Designing a nanobody against UPF0122 protein HXK80_08675

The target is UPF0122 protein HXK80_08675 from a Lachnospiraceae bacterium, and the sequence used may represent one domain of it. The binder is a 118-residue nanobody, numbered sequentially along its chain. Every structure and outcome described here is computed, not measured.

Target sequence: MDGIIDLGRLYDFYGELLTVHQRQIYEAAVYEDLSLNEIAKENGITKQGVHDLIRRCTRTMEAYEEKLHMIERFQRLQALCEETSTLCQDASLSREELAAGTEEKLQLMLQAISQD

Starting nanobody: EVQLVESGGGLVQPGGSLRLSCTASGMGAYGLKAGWYRQAPGNQRELAATIRGAILIKYADSVKGRFTISRDKNTVYLQMNSLKPEDTAVYYCHLRVLTGEADIEDYWGQGTQVTVSS

The predicted pose of the binder on its target:
Amino acid sequence: MDGIIDLGRLYDFYGELLTVHQRQIYEAAVYEDLSLNEIAKENGITKQGVHDLIRRCTRTMEAYEEKLHMIERFQRLQALCEETSTLCQDASLSREELAAGTEEKLQLMLQAISQD
Amino acid sequence: EVQLVESGGGLVQPGGSLRLSCTASGMGAYGLKAGWYRQAPGNQRELAATIRGAILIKYADSVKGRFTISRDKNTVYLQMNSLKPEDTAVYYCHLRVLTGEADIEDYWGQGTQVTVSS
């Protein structure tokens, strides 16, 4: 992936797998808008040390996503939920059309849940 | 090294909707925060919305309930509904990143015009 890596999204799904120290530094950068210098001072390390820690944590969480696909699966489920909601709000559908469409979306949701 | 390309602005009547897009490109950059800011003629640039990860979203009071910020990979969106003449402004995409040189930098798009005509 050649784009910008969203650190907050990785942390939302996999941050609990990091150590307490790693989480404190990662959250300071992502949630608290602290500069690397401020984080470095608070932790008694260098600015480059903070950057290296964030990079290693990011690689670790990316490796978890490559094996577990939790972000991908939840994104798929969210899309299916939104499609189902749209279906349920379509007044032009007969009862039979709504039932069939809803059953199809539920089966796709079950497939996404069991995707391993 | 990050480049931001905005689109989706235009002319719309009051009550209408627009969806702004901002696509980011850049190698080795870590995204910390994304947002949309706006600037009406004669005013200072002001926050409309920011997003960090999936859960930390903030809106200006003037747009709350009408605008929705979202992000999909390298694209940040602003869905603008129930538009009012007061929403007329140039809208700027903002991205805060951690660079490969251990620096935090702020990048801005060139802006996209939104005009709500009465």
């Amino acid at each position: 992936m050649d784009g910008i890596i969203d650190l907050g999204r990785l942390y939302d799904f996999y941050g609990e797998l990091l150590t307490v120290h790693q989480r404190q530094i990662y959250e300071a950068a992502v949630y608290e808008d602290l500069s690397l210098n401020e984080i470095a001072k608070e932790n008694g390390i260098t600015k480059q040390g903070v950057h290296d820690l964030i990079r290693r944590c990011t690689r670790t969480m990316e490796a978890y996503e490559e094996k577990l696909h939790m972000i991908e699966r939840f994104q798929r489920l969210q899309a299916l939920c939104e499609e189902t909601s749209t279906l349920c709000q379509d007044a032009s559908l007969s009862r039979e059309e709504l039932a069939a469409g809803t059953e199809e979306k539920l089966q796709l949701m079950l497939q996404a849940i069991s995707q391993d | 090294e990050v480049q931001l390309v905005e689109s989706g602005g235009g002319l719309v009547q009051p009550g209408g909707s627009l969806r702004l897009s901002c696509t980011a490109s850049g190698m080795g950059a870590y995204g910390l925060k994304a947002g949309w800011y706006r600037q009406a003629p004669g005013n200072q640039r002001e926050l409309a919305a920011t997003i960090r990860g999936a859960i930390l979203i903030k809106y200006a009071d003037s747009v709350k309930g009408r605008f929705t910020i979202s992000r999909d990979k390298n694209t940040v969106y602003l869905q603008m509904n129930s538009l009012k003449p007061e929403d007329t402004a140039v809208y700027y995409c903002h991205l805060r990143v951690l660079t490969g040189e251990a620096d935090i930098e702020d990048y801005w798009g060139q802006g996209t015009q939104v005009t709500v005509s009465s």

The site on the target combines the N-terminal segment around Ile4 to Leu7, a helix end and loop from Ala29 to Leu36, and a helix bearing Lys47, His51 and Arg55. In the starting model, the binder's CDR1 runs along the N-terminal segment, CDR2 lies near target Asp12 and Tyr31, and CDR3 reaches target Leu36 and the His51 helix.

Mutant 1. Ala102→His in CDR3 leaves computed binding about the same. Alanine rests against target His51, and histidine keeps that contact while also reaching target Gln48. The position appears to have room for a larger side chain but gains little from it, so alanine stays.

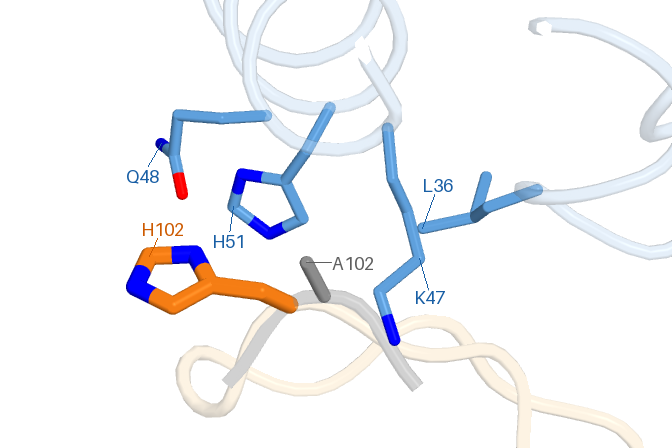
Ala102→His near target Lys47, Gln48 and His51, with the old side chain gray, the new one orange and target residues blue. Here and below, any dashes link polar atoms that lie close in one sampled model; the description keeps to bonds found in a majority of the models.

Mutant 2. With Gly53→Arg and Ala54→Asn in CDR2, the design comes out far behind in the prediction. Gly53 lies just off target Asp6, Gly8, Arg9 and Asp12, and the backbone of Ala54 hydrogen-bonds to that Asp12. The mutant cannot be placed reliably on the target. Arginine may crowd a space suited to glycine, though either mutation could be responsible.

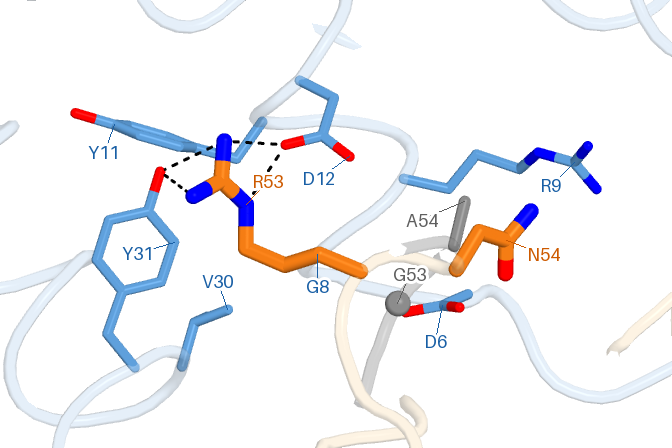
Gly53→Arg and Ala54→Asn near target Asp6, Arg9, Asp12 and Tyr31.

Mutant 3. The CDR1 pair Ala29→Trp and Tyr30→Lys underperforms badly in silico. Ala29 makes a backbone hydrogen bond with target Ile5, while Tyr30 lies against target Ile5, Leu7 and Arg55. No dependable complex emerges. The bulk of tryptophan and the positive charge of lysine near a target arginine are both plausible causes.

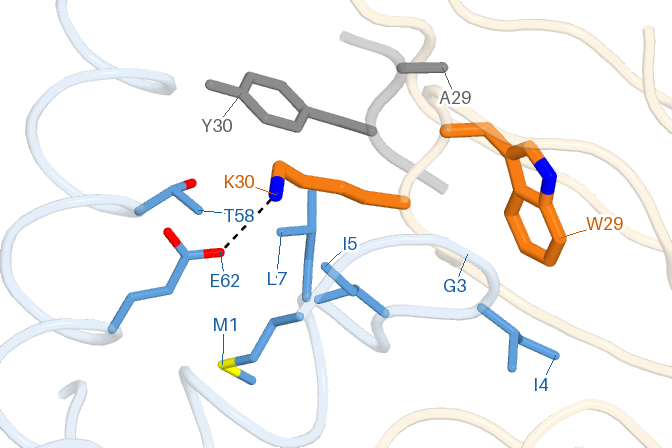
Ala29→Trp and Tyr30→Lys near target Ile4, Ile5, Leu7 and Thr58.

Mutant 4. Tyr30→Gln alone, in CDR1, is expected to hurt binding. The model no longer settles on a clear binding geometry. Glutamine probably gives up the ring's packing against target Ile5, Leu7 and Arg55 without supplying a compensating interaction.

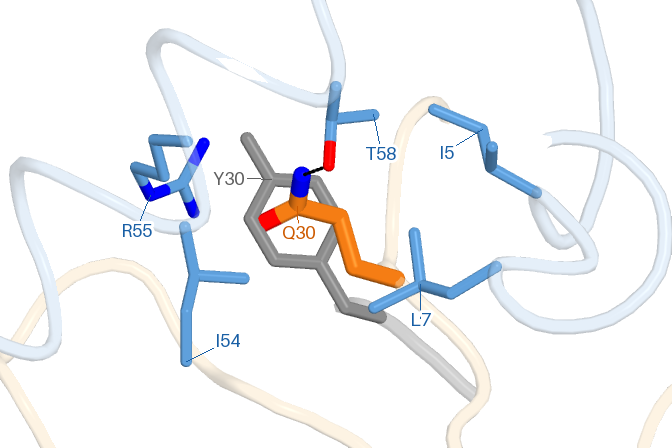
Tyr30→Gln near target Ile5, Leu7 and Arg55.

Mutant 5. Gly31→Asp in CDR1 sends computed binding down. The backbone hydrogen bonds to target Ile5 and Leu7 survive, and aspartate touches target Ile4, but its negative charge sits close to target Asp6. Binder Asn74 and Leu95 also lose their packing with target Gly3 and Ile4, respectively. The added side chain may disturb this close fit, with charge repulsion adding to the cost.

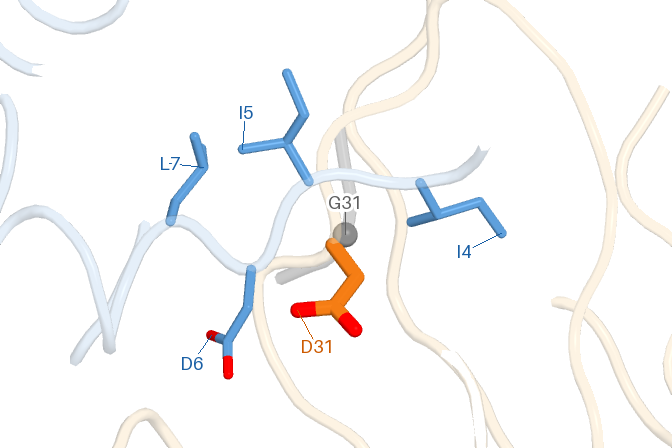
Gly31→Asp beside target Ile4, Ile5, Asp6 and Leu7.

Mutant 6. Combining Ala29→Ile in CDR1 with Gly53→Phe in CDR2 is expected to hurt severely. The placement becomes too uncertain to read contacts from. Both mutations enlarge small residues, one bonded to the backbone of target Ile5 and the other near target Gly8 and Arg9, so crowding at either could explain the result.

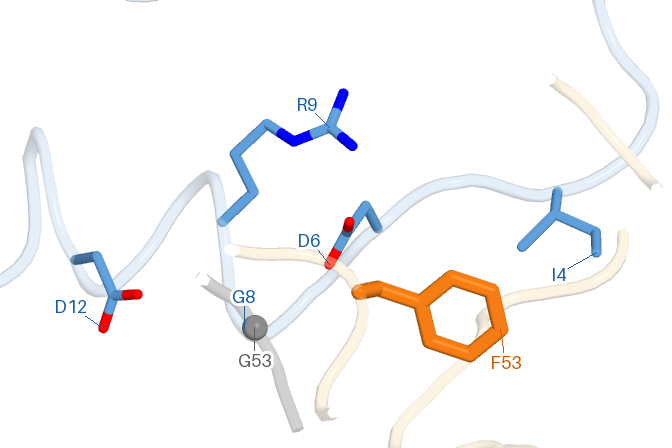
Gly53→Phe near target Asp6, Gly8, Arg9 and Asp12.

Mutant 7. Gly100→Thr in CDR3 comes out roughly level in the prediction. Glycine only grazes target His51 and Arg55, and threonine only grazes His51, while binder Leu32 loses contact with target Ala29. Position 100 seems peripheral, and glycine is kept.

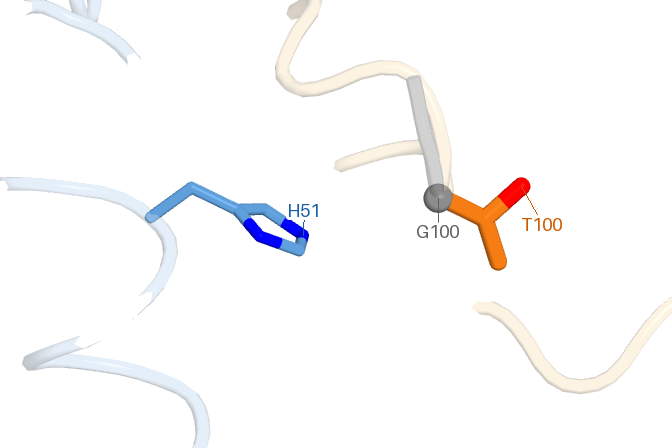
Gly100→Thr near target His51.

Mutant 8. For Lys33→Asn in CDR1 together with Leu98→Asn in CDR3, computed binding goes down sharply. Lys33 forms a salt bridge with target Asp33, and Leu98 nestles among target Leu36, His51 and Ile54. Neutral, polar asparagine is a poor substitute for either a charge or a hydrophobic anchor. The mutant has no reliable placement, and the two effects cannot be separated.

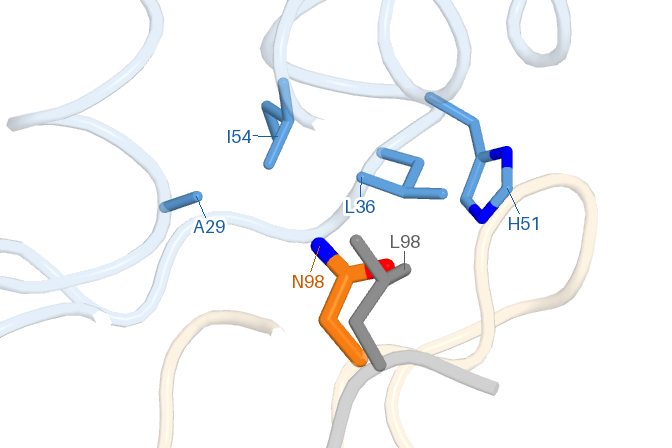
Leu98→Asn laid onto the earlier design's pose, near target Ala29, Leu36, His51 and Ile54.

Mutant 9. Gly26→Tyr and Leu32→Ala, both in CDR1, put the design far behind in the prediction. Gly26 sits at the fringe near target Gly3 and Ile4, whereas Leu32 contacts target Ala29 and Val30. The model finds no convincing complex. Shortening leucine may leave a hydrophobic gap, although tyrosine may also contribute.

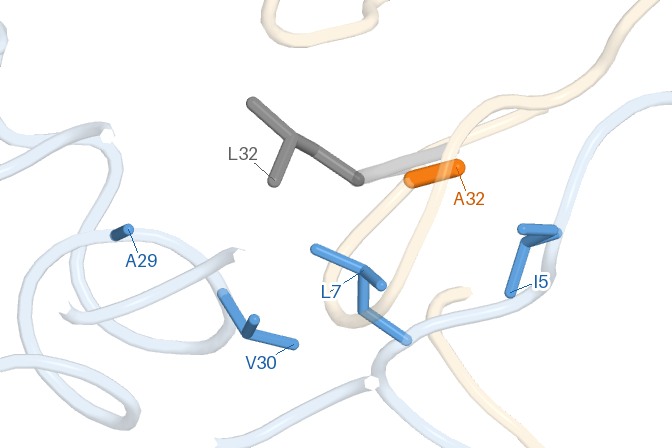
Leu32→Ala laid onto the earlier design's pose, near target Ile5, Leu7, Ala29 and Val30.

Mutant 10. With Ile55→Arg in CDR2 and Asp103→Asn in CDR3, the mutant outperforms the starting design in silico. Isoleucine hardly reaches target Asp12, while the longer arginine lies against target Tyr31. Asn103 trades a salt bridge to target Lys47 for a hydrogen bond, and the backbone of binder Ala102 now bonds to that lysine too. Either change could supply the gain. Both carry forward in the best design so far.

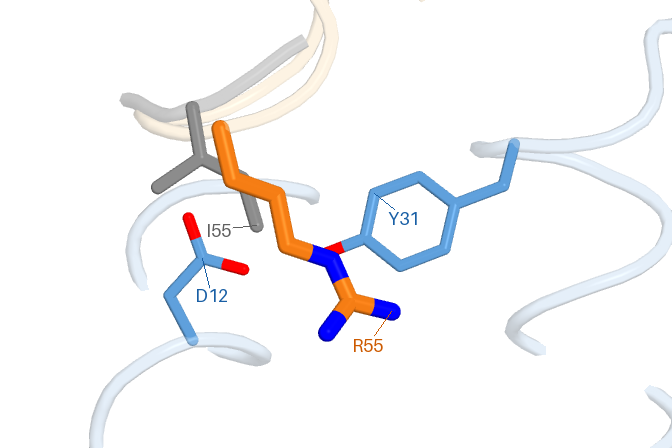
Ile55→Arg near target Asp12 and Tyr31.

Mutant 11. Thr99→Lys in CDR3 makes computed binding go down steeply. The backbone of Thr99 hydrogen-bonds to target His51, but lysine makes only glancing contact, and the bond passes to binder Gly100. Binder Ala29 gains contact with target Ile4 as binder Leu95 loses it. Threonine may help hold the loop's shape, though these shifts do not fully explain so large a drop.

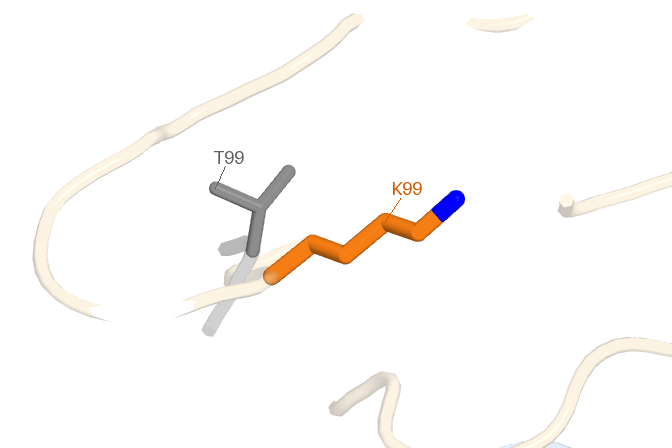
Thr99→Lys, with no target residue close enough to be drawn.

Mutant 12. Tyr30→Asp in CDR1 is expected neither to help nor to hurt appreciably. Aspartate keeps contact with target Leu7 and gives up target Ile5 and Thr58, but forms a salt bridge with target Arg55. That charge pairing, unavailable to glutamine, plausibly offsets the lost ring. Tyrosine stays.

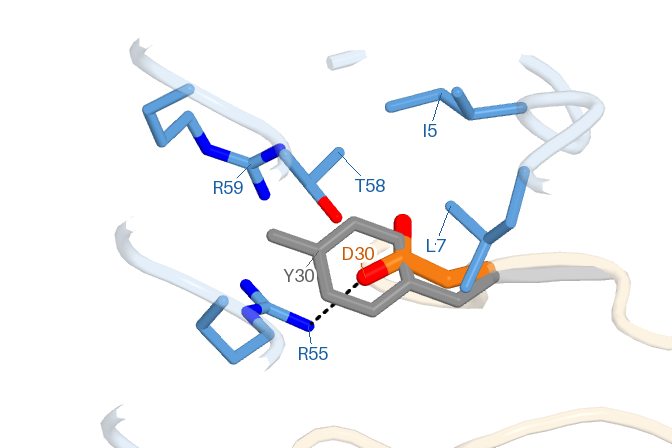
Tyr30→Asp near target Leu7, Arg55 and Arg59.

Mutant 13. Gly26→Tyr in CDR1, paired with Ala102→Gly in CDR3, underperforms the best design so far in silico. Tyrosine reaches target Met1, but glycine loses alanine's hydrogen bond to target Lys47 and its packing against Lys47 and His51. Binder Thr99 loses its bond to target His51, and binder Tyr30 its contact with target Arg55. A more flexible CDR3 could be the cause, but neither mutation is tested alone.

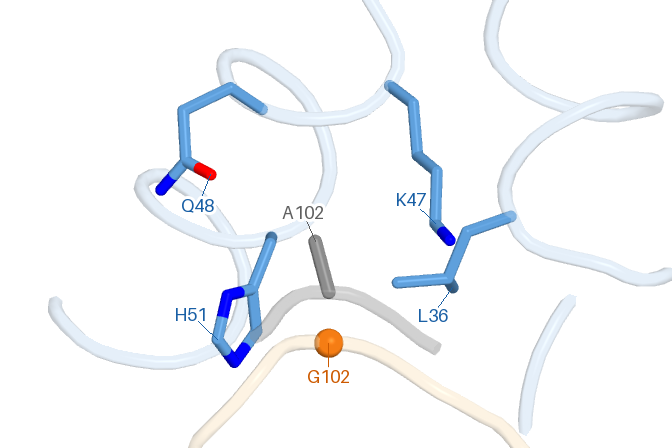
Ala102→Gly near target Leu36, Lys47 and His51.

Mutant 14. Gly31→Leu in CDR1 and Ile104→Leu in CDR3 come out behind in the prediction. Leu31 preserves the backbone bonds and touches target Asp6, while Leu104 loosens isoleucine's contact with target Leu36. Binder Asn74 and Leu95 lose their interactions with target Ile4, and binder Arg71 approaches the like-charged target Arg9. The resemblance to Gly31→Asp suggests that position 31 prefers no side chain, though Leu104 may share the cost.

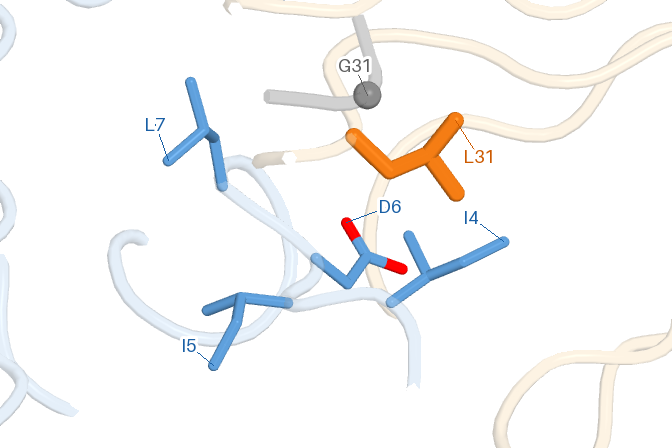
Gly31→Leu beside target Ile4, Ile5, Asp6 and Leu7.

Mutant 15. Arg52→Ala and Ala54→Ile in CDR2 send computed binding up. Ala52 still touches target Tyr31 but gives up arginine's salt bridge to target Asp33. Ile54 keeps the backbone bond to target Asp12 and adds packing against Asp12, Phe13 and Phe74. Binder Lys33 gains a bond to the backbone of target Tyr31, and binder Leu32 and Arg96 gain packing with target Leu7 and Asp33, respectively. Removing arginine may let its neighbors settle closer, but the credit belongs to the pair, and both mutations are kept.

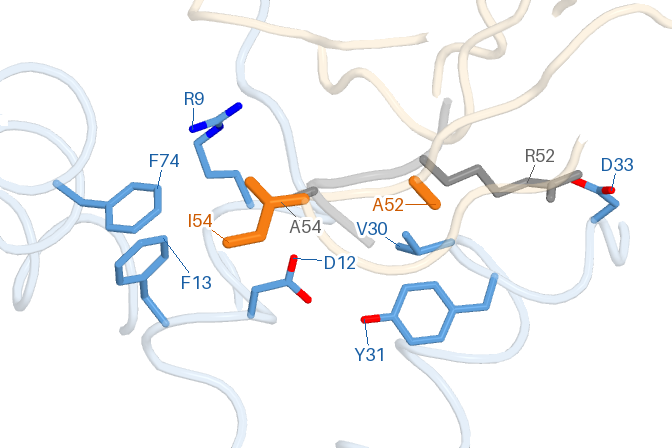
Arg52→Ala and Ala54→Ile near target Asp12, Phe13, Tyr31, Asp33 and Phe74.

Mutant 16. With Gly53→Gln in CDR2 and Arg96→Lys in CDR3, the design underperforms by a wide margin in silico. Its position on the target is unresolved. Lysine retains the charge but may not reproduce arginine's packing and salt bridge with target Asp33. Every replacement of Gly53 accompanies a large loss, suggesting little room near target Gly8, although each comes with another mutation.

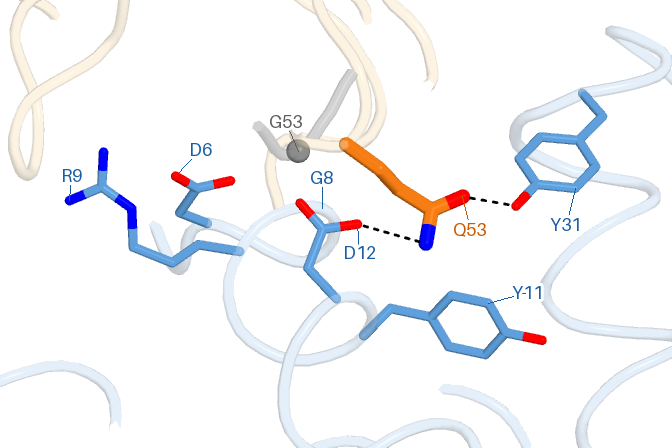
Gly53→Gln near target Asp6, Gly8, Arg9 and Asp12.

Mutant 17. Leu56→Gly in CDR2 comes out ahead in the prediction. Leucine's contact with target Tyr31 all but disappears, binder Ile54 leaves target Phe13 and Phe74, and binder Leu32 leaves target Leu7. These losses do not explain the gain, though glycine might relieve strain in the loop. This mutant becomes the best design so far.

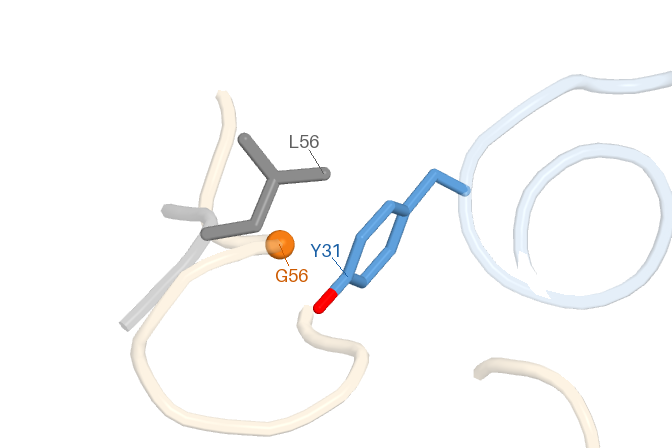
Leu56→Gly near target Tyr31.

Mutant 18. Ala52→Met in CDR2 is expected to hurt. Methionine extends alanine's contact with target Tyr31 to target Val30, and binder Ile54 regains target Phe74. However, binder Lys33 loses its bond to the backbone of target Tyr31. That bond is also absent with Arg52, suggesting that a long side chain here obstructs it.

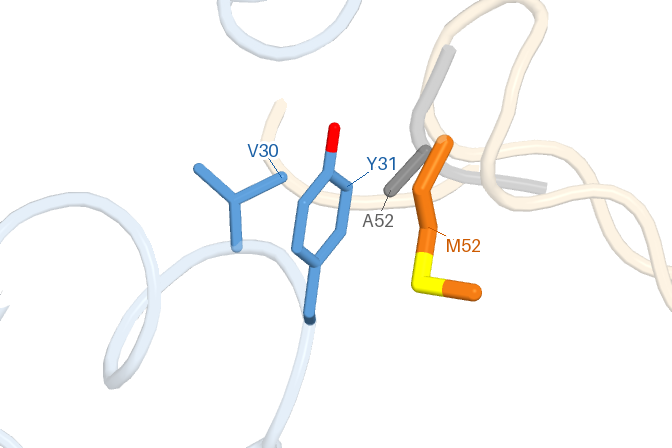
Ala52→Met near target Val30 and Tyr31.

Mutant 19. Tyr30→Asp in CDR1 with Gly100→Asp in CDR3 leaves computed binding essentially unchanged. Asp30 forms salt bridges with target Arg55 and Arg59, and Asp100 pairs with that Arg55 where glycine had little contact. Binder Arg71 also bonds to the backbone of target Ile4. Lost tyrosine packing and the cost of stripping water from charges may cancel these gains, and neither mutation is kept.

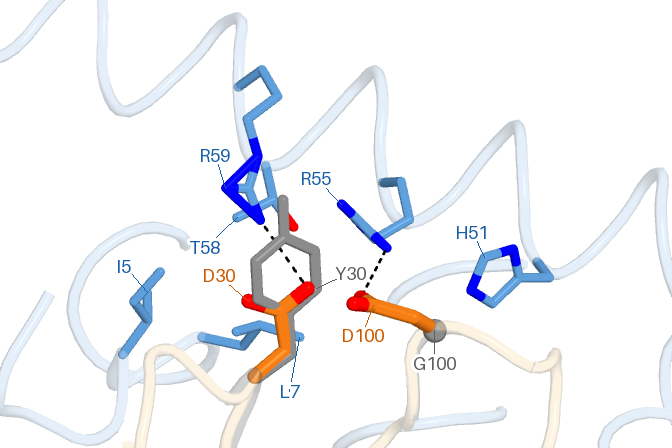
Tyr30→Asp and Gly100→Asp near target His51, Arg55 and Arg59.

The best design overall is mutant 17, carrying Arg52→Ala, Ala54→Ile, Ile55→Arg, Leu56→Gly and Asp103→Asn. It comes out far ahead of the starting design in the prediction, with a confidently modelled interface in which binder Arg55 hydrogen-bonds to the backbone of target Tyr11.

Final nanobody: EVQLVESGGGLVQPGGSLRLSCTASGMGAYGLKAGWYRQAPGNQRELAATIAGIRGIKYADSVKGRFTISRDKNTVYLQMNSLKPEDTAVYYCHLRVLTGEANIEDYWGQGTQVTVSS

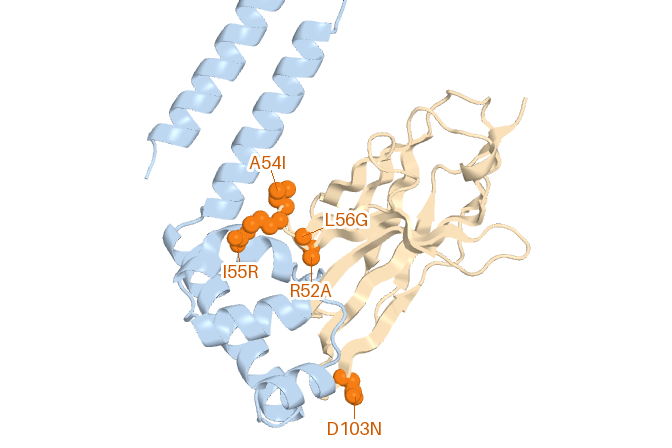
The whole final complex, with the target pale blue, the binder pale orange and side chains that differ from the start as orange spheres.

Against this target, the predictions favor a CDR1 that pairs its backbone with target Ile5 and Leu7, using small residues at binder positions 29 and 31. Position 30 accepts tyrosine for packing or aspartate for pairing with target Arg55. The favored designs keep hydrophobic Leu32 against target Ala29, Leu98 and Ile104 against target Leu36, and positive Lys33 and Arg96 at target Asp33, though these are tested only in paired mutations. Thr99 is preferred to lysine beside target His51, and neutral Asn103 suffices at target Lys47.

In CDR2, the predictions favor alanine at 52 and glycine at 53 and 56, with Ile54 and Arg55 bonding to target Asp12 and Tyr11, respectively. They argue against long side chains at 52, glutamine at 30, negative charge beside target Asp6 and, less certainly, bulk at 29 or 53. Extra contacts or salt bridges around binder positions 100 and 102 bring no clear predicted benefit.